Scientist: The target is the ATP-dependent protease ATP-binding subunit clpL.

Target sequence: MEFSHLTKQDLSQIVDLLLADVQKTLAKKSIKLEVTKAAKDWLMEQGYDEAMGARPLRRVIEQQIRDKVTDFYLDHLDVKNLKADLVDGEIVISAA

Starting minibinder: SRRRFRRLVWTAVLAPDPEGADRARVRRAGERIMRRLRRYARGNPAVDAALRRFRAGPPFLGEYIAAALRSFRREDPERFRALLDEEDD

In silico complex, binder last:
Amino acid sequence: MEFSHLTKQDLSQIVDLLLADVQKTLAKKSIKLEVTKAAKDWLMEQGYDEAMGARPLRRVIEQQIRDKVTDFYLDHLDVKNLKADLVDGEIVISAA
Amino acid sequence: SRRRFRRLVWTAVLAPDPEGADRARVRRAGERIMRRLRRYARGNPAVDAALRRFRAGPPFLGEYIAAALRSFRREDPERFRALLDEEDD
């Protein structure tokens, strides 16, 4: 087999690794980020492309998690517990 | 768009590279944040202190910026919102 095809389990592991990197980064600033199963499943769906595989996942995490967390942080500078959840078809950051 | 400022805050405040491999990039991001803070929050003691520490050099750049942002938001929430809403060119 010249190329591996990605399974849902493979995508889940990649998403977990990428989210863990974000969570570890925030933890250095004493910020805890929870990502719900619904949000993770949605990220997996957005981050897969038949032609590119899981390559879009990094950009999707940047746009949907990192950028939105930063927006929320700037509006709530003292927040320490965050949640990323799927609400009405989009990722929403809130105080946990 | 406000996307560039968000990326600067991520780079310099939330996720600075502590090992210094990208120290120049982190410093430049901090410089841009501080330039905007200076425009909007001139005279704020915490912002002025952060500016002095930033000019003196290393380390803990992100902590100085975070403290300045908190102090500015506390003292003048409306101008803090204006700072966040400024569009990039």

The structures and outcomes discussed here are computed predictions, so real binding may differ.

What does R70W/R73W do? Both binder arginines, on helix 4, touch target L77; R70 also pairs with target D78, and R73 hydrogen-bonds to the target's D75 backbone.

Colleague: It comes out behind the starting design in the prediction. The tryptophans still reach L77, but the salt bridge and hydrogen bond disappear, as does binder V13's contact with target Y73. Bulk seems a poor substitute for those interactions.

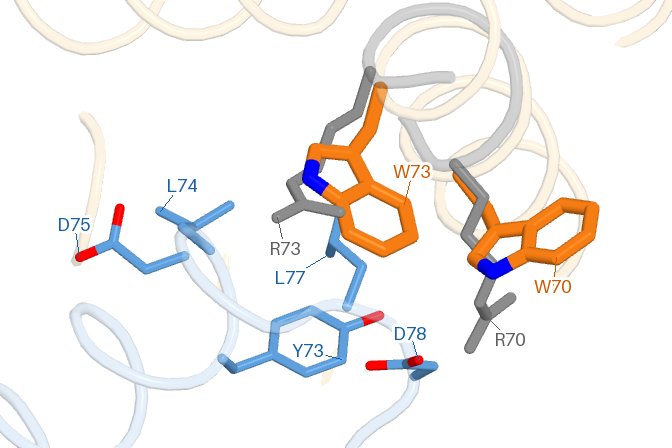
R70W/R73W near target D75, L77 and D78, with old side chains gray, new ones orange and target residues blue. Throughout, dashed lines are the polar contacts of just the one model drawn; the text goes by what most predictions agree on, which may be fewer bonds.

Scientist: And R73F/F80D? Besides changing R73, it replaces a helix 5 phenylalanine that grazes target L74 and L77.

Colleague: That falls far behind, so the starting design remains the incumbent. F73 lies against target L74, while D80 makes no lasting contact with the target. Charge beside those leucines may be costly, though the two effects can't be separated.

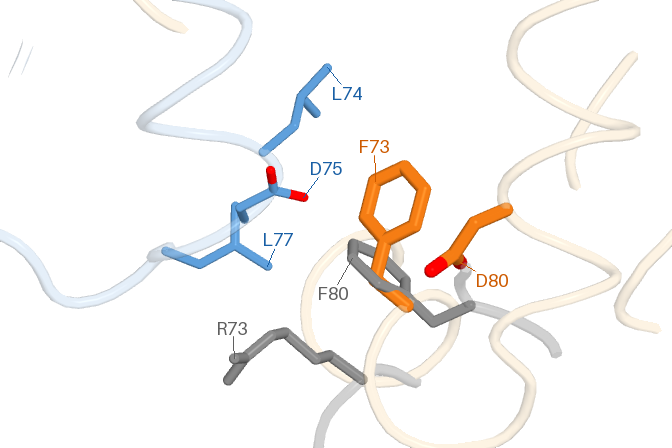
R73F/F80D beside target L74, D75 and L77.

Scientist: What about F5L/L69M? F5, on helix 1, touches target L74, and L69, on helix 4, touches target L77.

Colleague: This variant comes out ahead and becomes the incumbent. Both positions keep their partners, while binder R73 trades its backbone hydrogen bond for a salt bridge with target D78. Flexible methionine may fit the hydrophobic surface better, but this pair alone can't establish that.

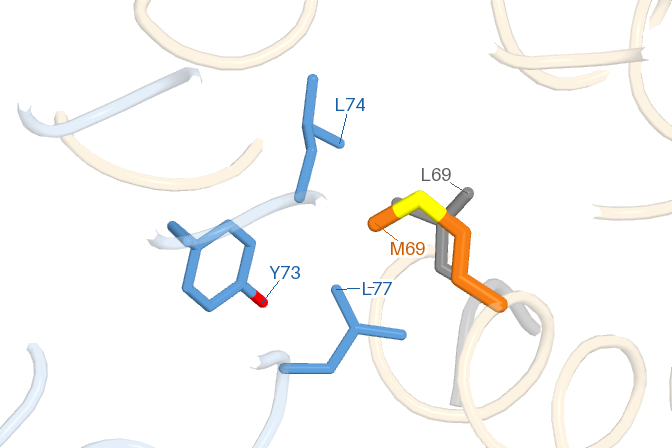
L69M with target Y73, L74 and L77.

Scientist: How does V13F/F80D fare? V13, on helix 1, rests against target Y73, and F80 now meets target L77.

Colleague: It lands far behind. The binder can't be placed reliably, so there are no new contacts to interpret. Crowding at 13 or lost hydrophobic packing at 80 could be responsible.

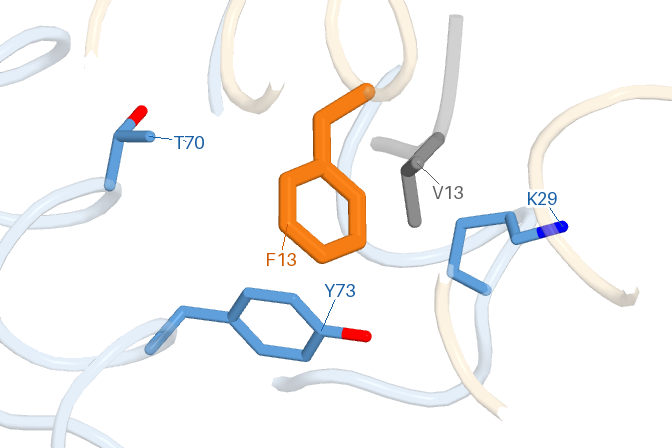
V13F laid onto the earlier design's pose, near target K29, T70 and Y73.

Scientist: What of R73Q alone, replacing the arginine that touches target L77 and pairs with target D78?

Colleague: The prediction is about level, and the incumbent stays. Glutamine keeps the L77 contact without the salt bridge, suggesting that this position's charge is dispensable.

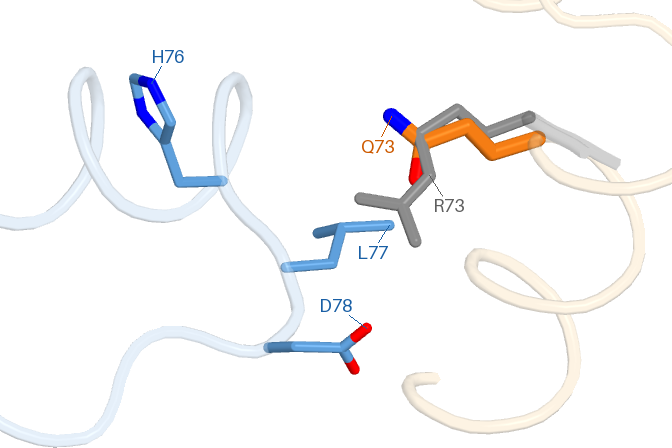
R73Q beside target H76, L77 and D78.

Scientist: And R6N? That helix 1 arginine lies against target D67, T70 and D71, forming a salt bridge with D71.

Colleague: It comes out ahead and is carried forward. N6 keeps touching T70 and hydrogen-bonds to D71. Binder R2 gains contacts with target L74 and the D71 backbone, and binder V13's backbone bonds to target K29. The shorter side chain may let R2 settle in.

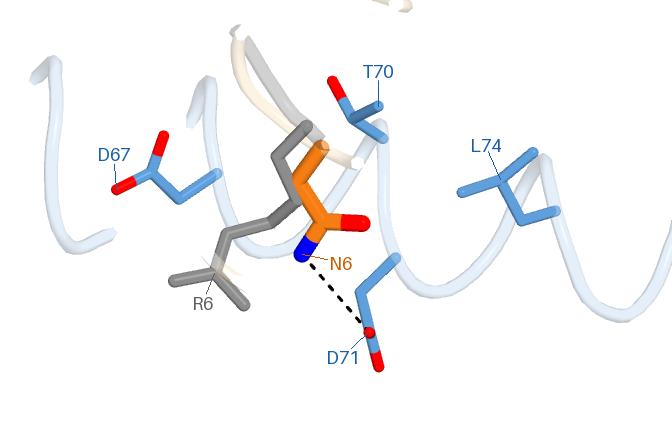
R6N among target D67, T70, D71 and L74.

Scientist: What happens with N6Q/P16E? It lengthens the amide bonded to target D71 and replaces a loop proline that skims target K29.

Colleague: The prediction puts it far behind, which the contacts don't readily explain. Q6 still bonds to D71, though its packing shifts to target D67, and E16 gains a salt bridge with K29. Perhaps the loop needs proline's rigidity, or the longer amide fits less well.

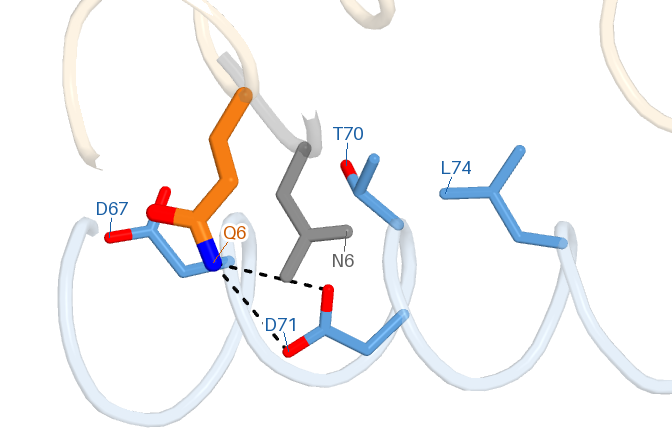
N6Q with target D67, T70 and D71.

Scientist: How about R2V/R81E? R2, in the opening loop, touches target L74 and pairs with target D71 and D75. R81, on helix 5, also pairs with D75.

Colleague: That comes out behind. V2 touches target D67 instead, and E81 puts a negative charge near D75. Binder R3 picks up D71, but apparently can't offset the lost salt bridges and added repulsion.

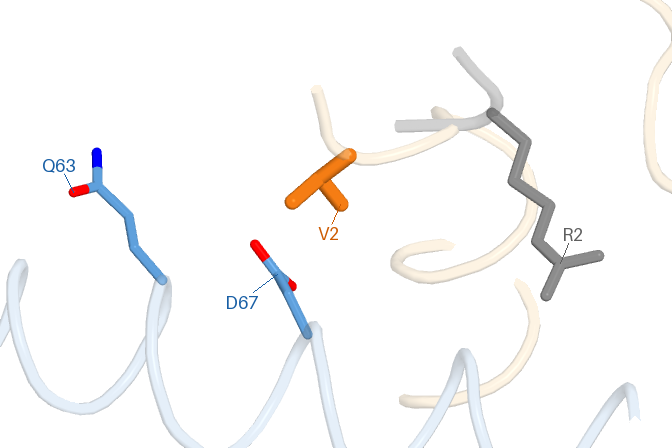
R2V near target Q63 and D67, with the old binder laid onto the new pose.

Scientist: And W10F/A15D? W10, on helix 1, spans target T25, L26 and R66, while loop residue A15 only brushes T25.

Colleague: It trails the incumbent. F10 keeps T25 and R66 but loses L26, and D15 settles against T25. The smaller ring probably covers this patch less well, although the new charge may contribute.

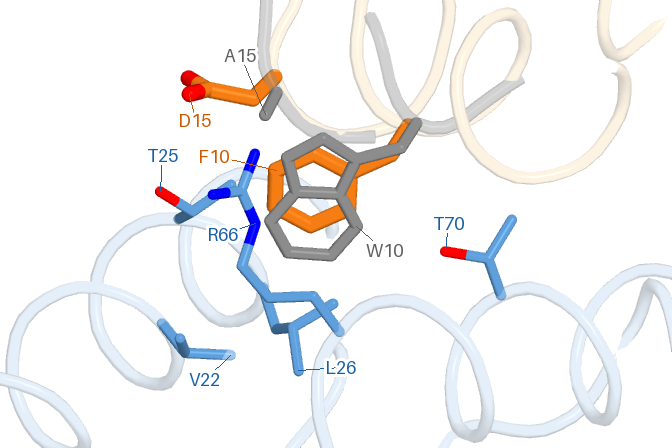
W10F/A15D against target T25, L26 and R66.

Scientist: What does L5F do, restoring the original residue against target L74?

Colleague: It makes no real difference, so L5 stays. Phenylalanine touches L74 too, and either hydrophobic side chain seems adequate. That hints that L69M drove the earlier gain, though the background has since changed.

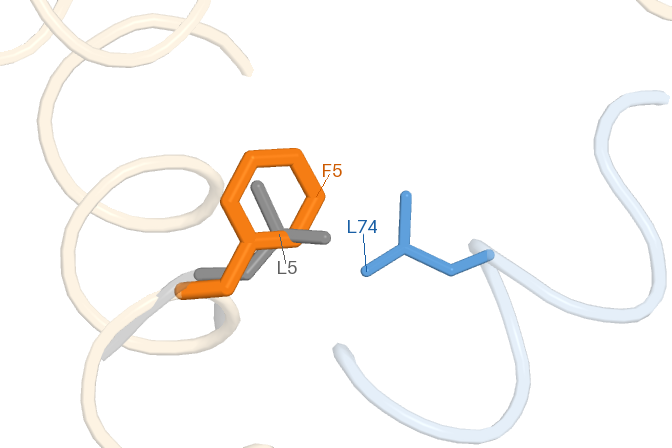
L5F beside target L74.

Scientist: And E78A, at a binder helix 5 position with no persistent target contact?

Colleague: The two designs run about even, and the mutation isn't kept. Alanine doesn't engage the target either, which probably explains the indifference.

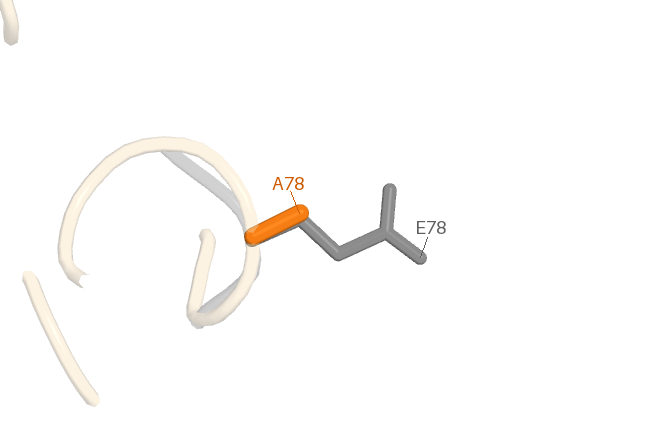
E78A, with no target residue close enough to draw.

Scientist: What about R2K/L84R? R2 holds target D71 and D75, and both it and L84, on helix 5, touch target L74.

Colleague: This variant comes out behind. K2 hardly reaches D71, while R84 takes over R2's former contacts and binder N6 loses its hydrogen bond to D71. Supplying those contacts from another position appears not to be equivalent.

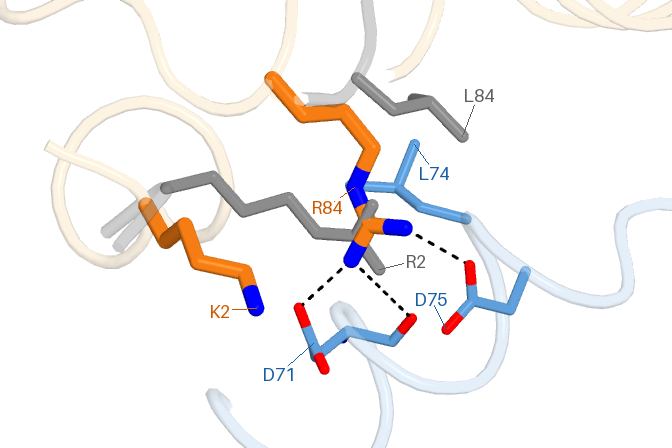
R2K/L84R around target D71, L74 and D75.

Scientist: How does N6F/R73Y do? N6 hydrogen-bonds to target D71, and R73 contacts target L77 and D78.

Colleague: It drops far behind, with no dependable placement of the binder. Since position 73 tolerated losing its charge, I suspect the rings themselves, particularly a phenylalanine unable to hydrogen-bond to D71, but neither mutation is isolated.

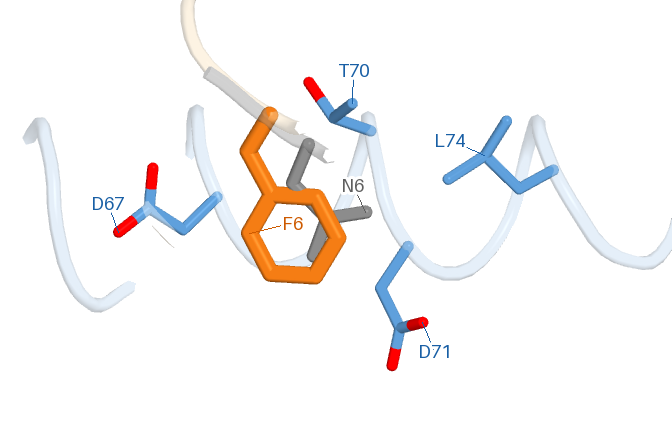
N6F near target D67, T70, D71 and L74.

Scientist: And F54L/F60D? Neither F54, on helix 3, nor F60, in a loop, touches the target consistently.

Colleague: The pair comes out ahead in the prediction and joins the incumbent. L54 stays off the interface, while D60 just reaches target K29. Binder P16 now rests against K29, and binder V13 loses its backbone bond to it. An acid near that lysine may help, but such modest contacts leave the cause uncertain.

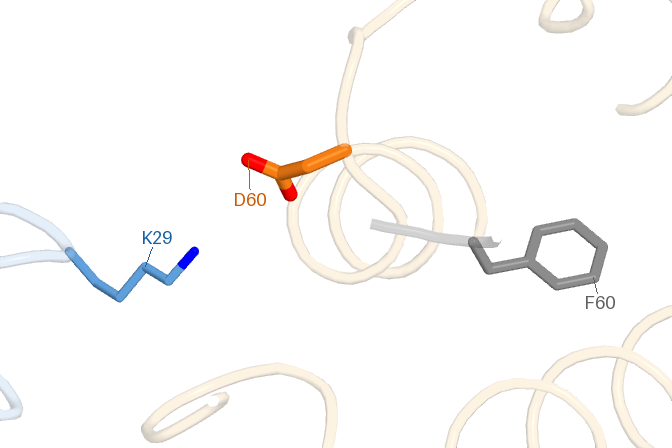
F60D near target K29, with the old binder laid onto the new pose.

Scientist: What does R3Q change? That helix 1 arginine only grazes target D67.

Colleague: The outcome is essentially unchanged, so R3 stays. Q3 is just as marginal at D67. Binder D60 and E63 gain salt bridges with target K29, without any evident benefit.

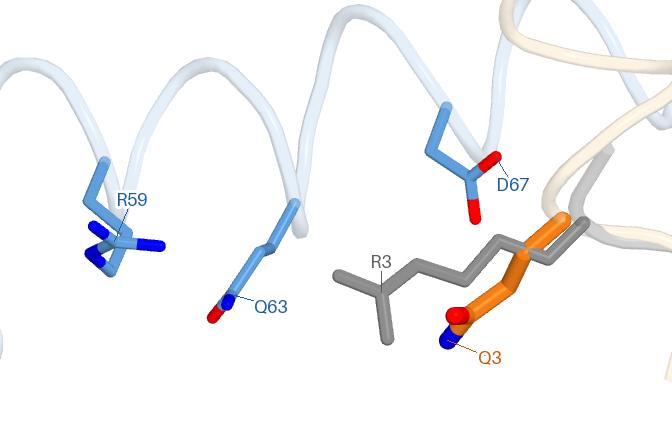
R3Q with target R59, Q63 and D67.

Scientist: And R2K/N6Q? Both original residues bond to target D71, and R2 also reaches target L74 and D75.

Colleague: It finishes behind the incumbent. Q6 preserves asparagine's contacts, but K2 has no stable partner. Lysine keeps the charge, so the missing ingredient may be arginine's broad, hydrogen-bonding guanidinium group, although Q6 could share the blame.

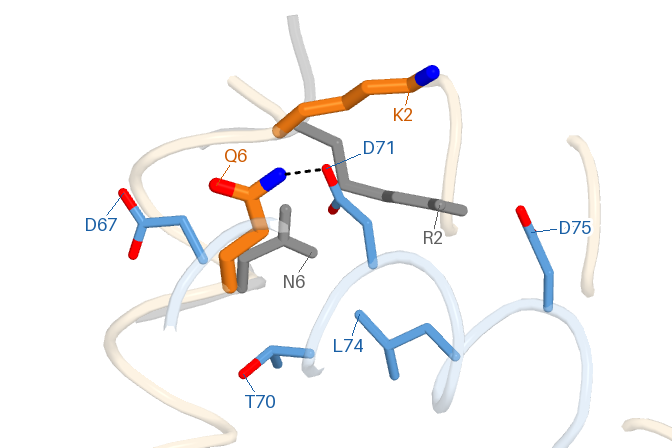
R2K/N6Q near target T70, D71, L74 and D75.

Scientist: What about V13M/D60K? V13 sits against target Y73, and D60 lightly touches target K29.

Colleague: That comes out far behind. M13 still meets Y73, but K60 makes no sustained contact, and binder P16 loses K29. Repulsion between the lysines, extra bulk at 13, or both could unsettle this edge.

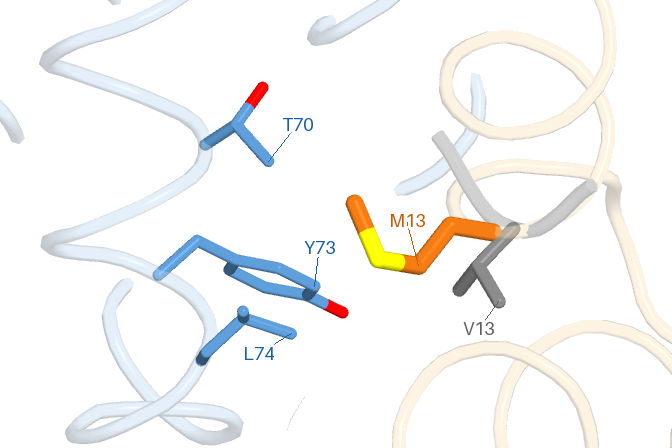
V13M beside target T70, Y73 and L74.

Scientist: And R70L/L84A? R70 touches target L77, bonds to its backbone and pairs with target D78, while L84 covers target L74.

Colleague: The prediction places it behind. L70 retains only the packing against L77, and A84 no longer holds L74. Binder M69 also loses L74, and binder R81 its salt bridge with target D75. Polar and hydrophobic losses probably both count.

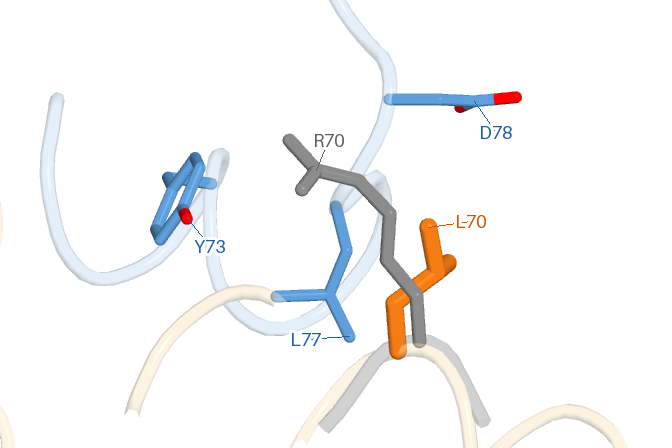
R70L near target Y73, L77 and D78.

Scientist: Which design is best overall?

Colleague: The incumbent carrying F5L/R6N/F54L/F60D/L69M, which comes out far ahead of the start and has a confidently predicted interface.

Its sequence: SRRRLNRLVWTAVLAPDPEGADRARVRRAGERIMRRLRRYARGNPAVDAALRRLRAGPPDLGEYIAAAMRSFRREDPERFRALLDEEDD

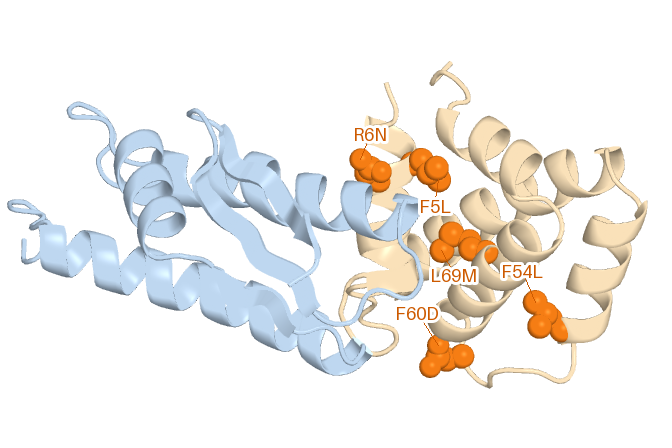
The whole final complex, with the target pale blue, the binder pale orange and side chains that differ from the start as orange spheres.

Scientist: So what does this target want from a binder?

Colleague: The predictions favor hydrophobic cover over target T70, Y73, L74 and L77. Binder L5, V9, V13 and L14 supply it from helix 1, and M69, F80 and L84 from helices 4 and 5. Position 5 accepts leucine or phenylalanine, while the large ring of W10 extends the interface to target T25, L26 and R66.

Around that patch, they favor well-placed polar partners for the target's acids: arginine at 2 for D71 and D75, a short asparagine at 6 for D71, and arginines at 70 and 81 for D78 and D75, respectively. Near target K29, the favored design has binder P16 and D60. Binder positions 3, 73 and 78 can each lose their charge with little effect, and an extra salt bridge is no guarantee of progress.

The predictions argue against aromatics at binder positions 6 and 73, larger residues at 13, a smaller ring at 10, acids at 16, 80 or 81, lysine at 60, and replacing R2, R70 or L84. Those warnings all come from paired mutations, so each is less certain than the preference for asparagine over arginine at 6.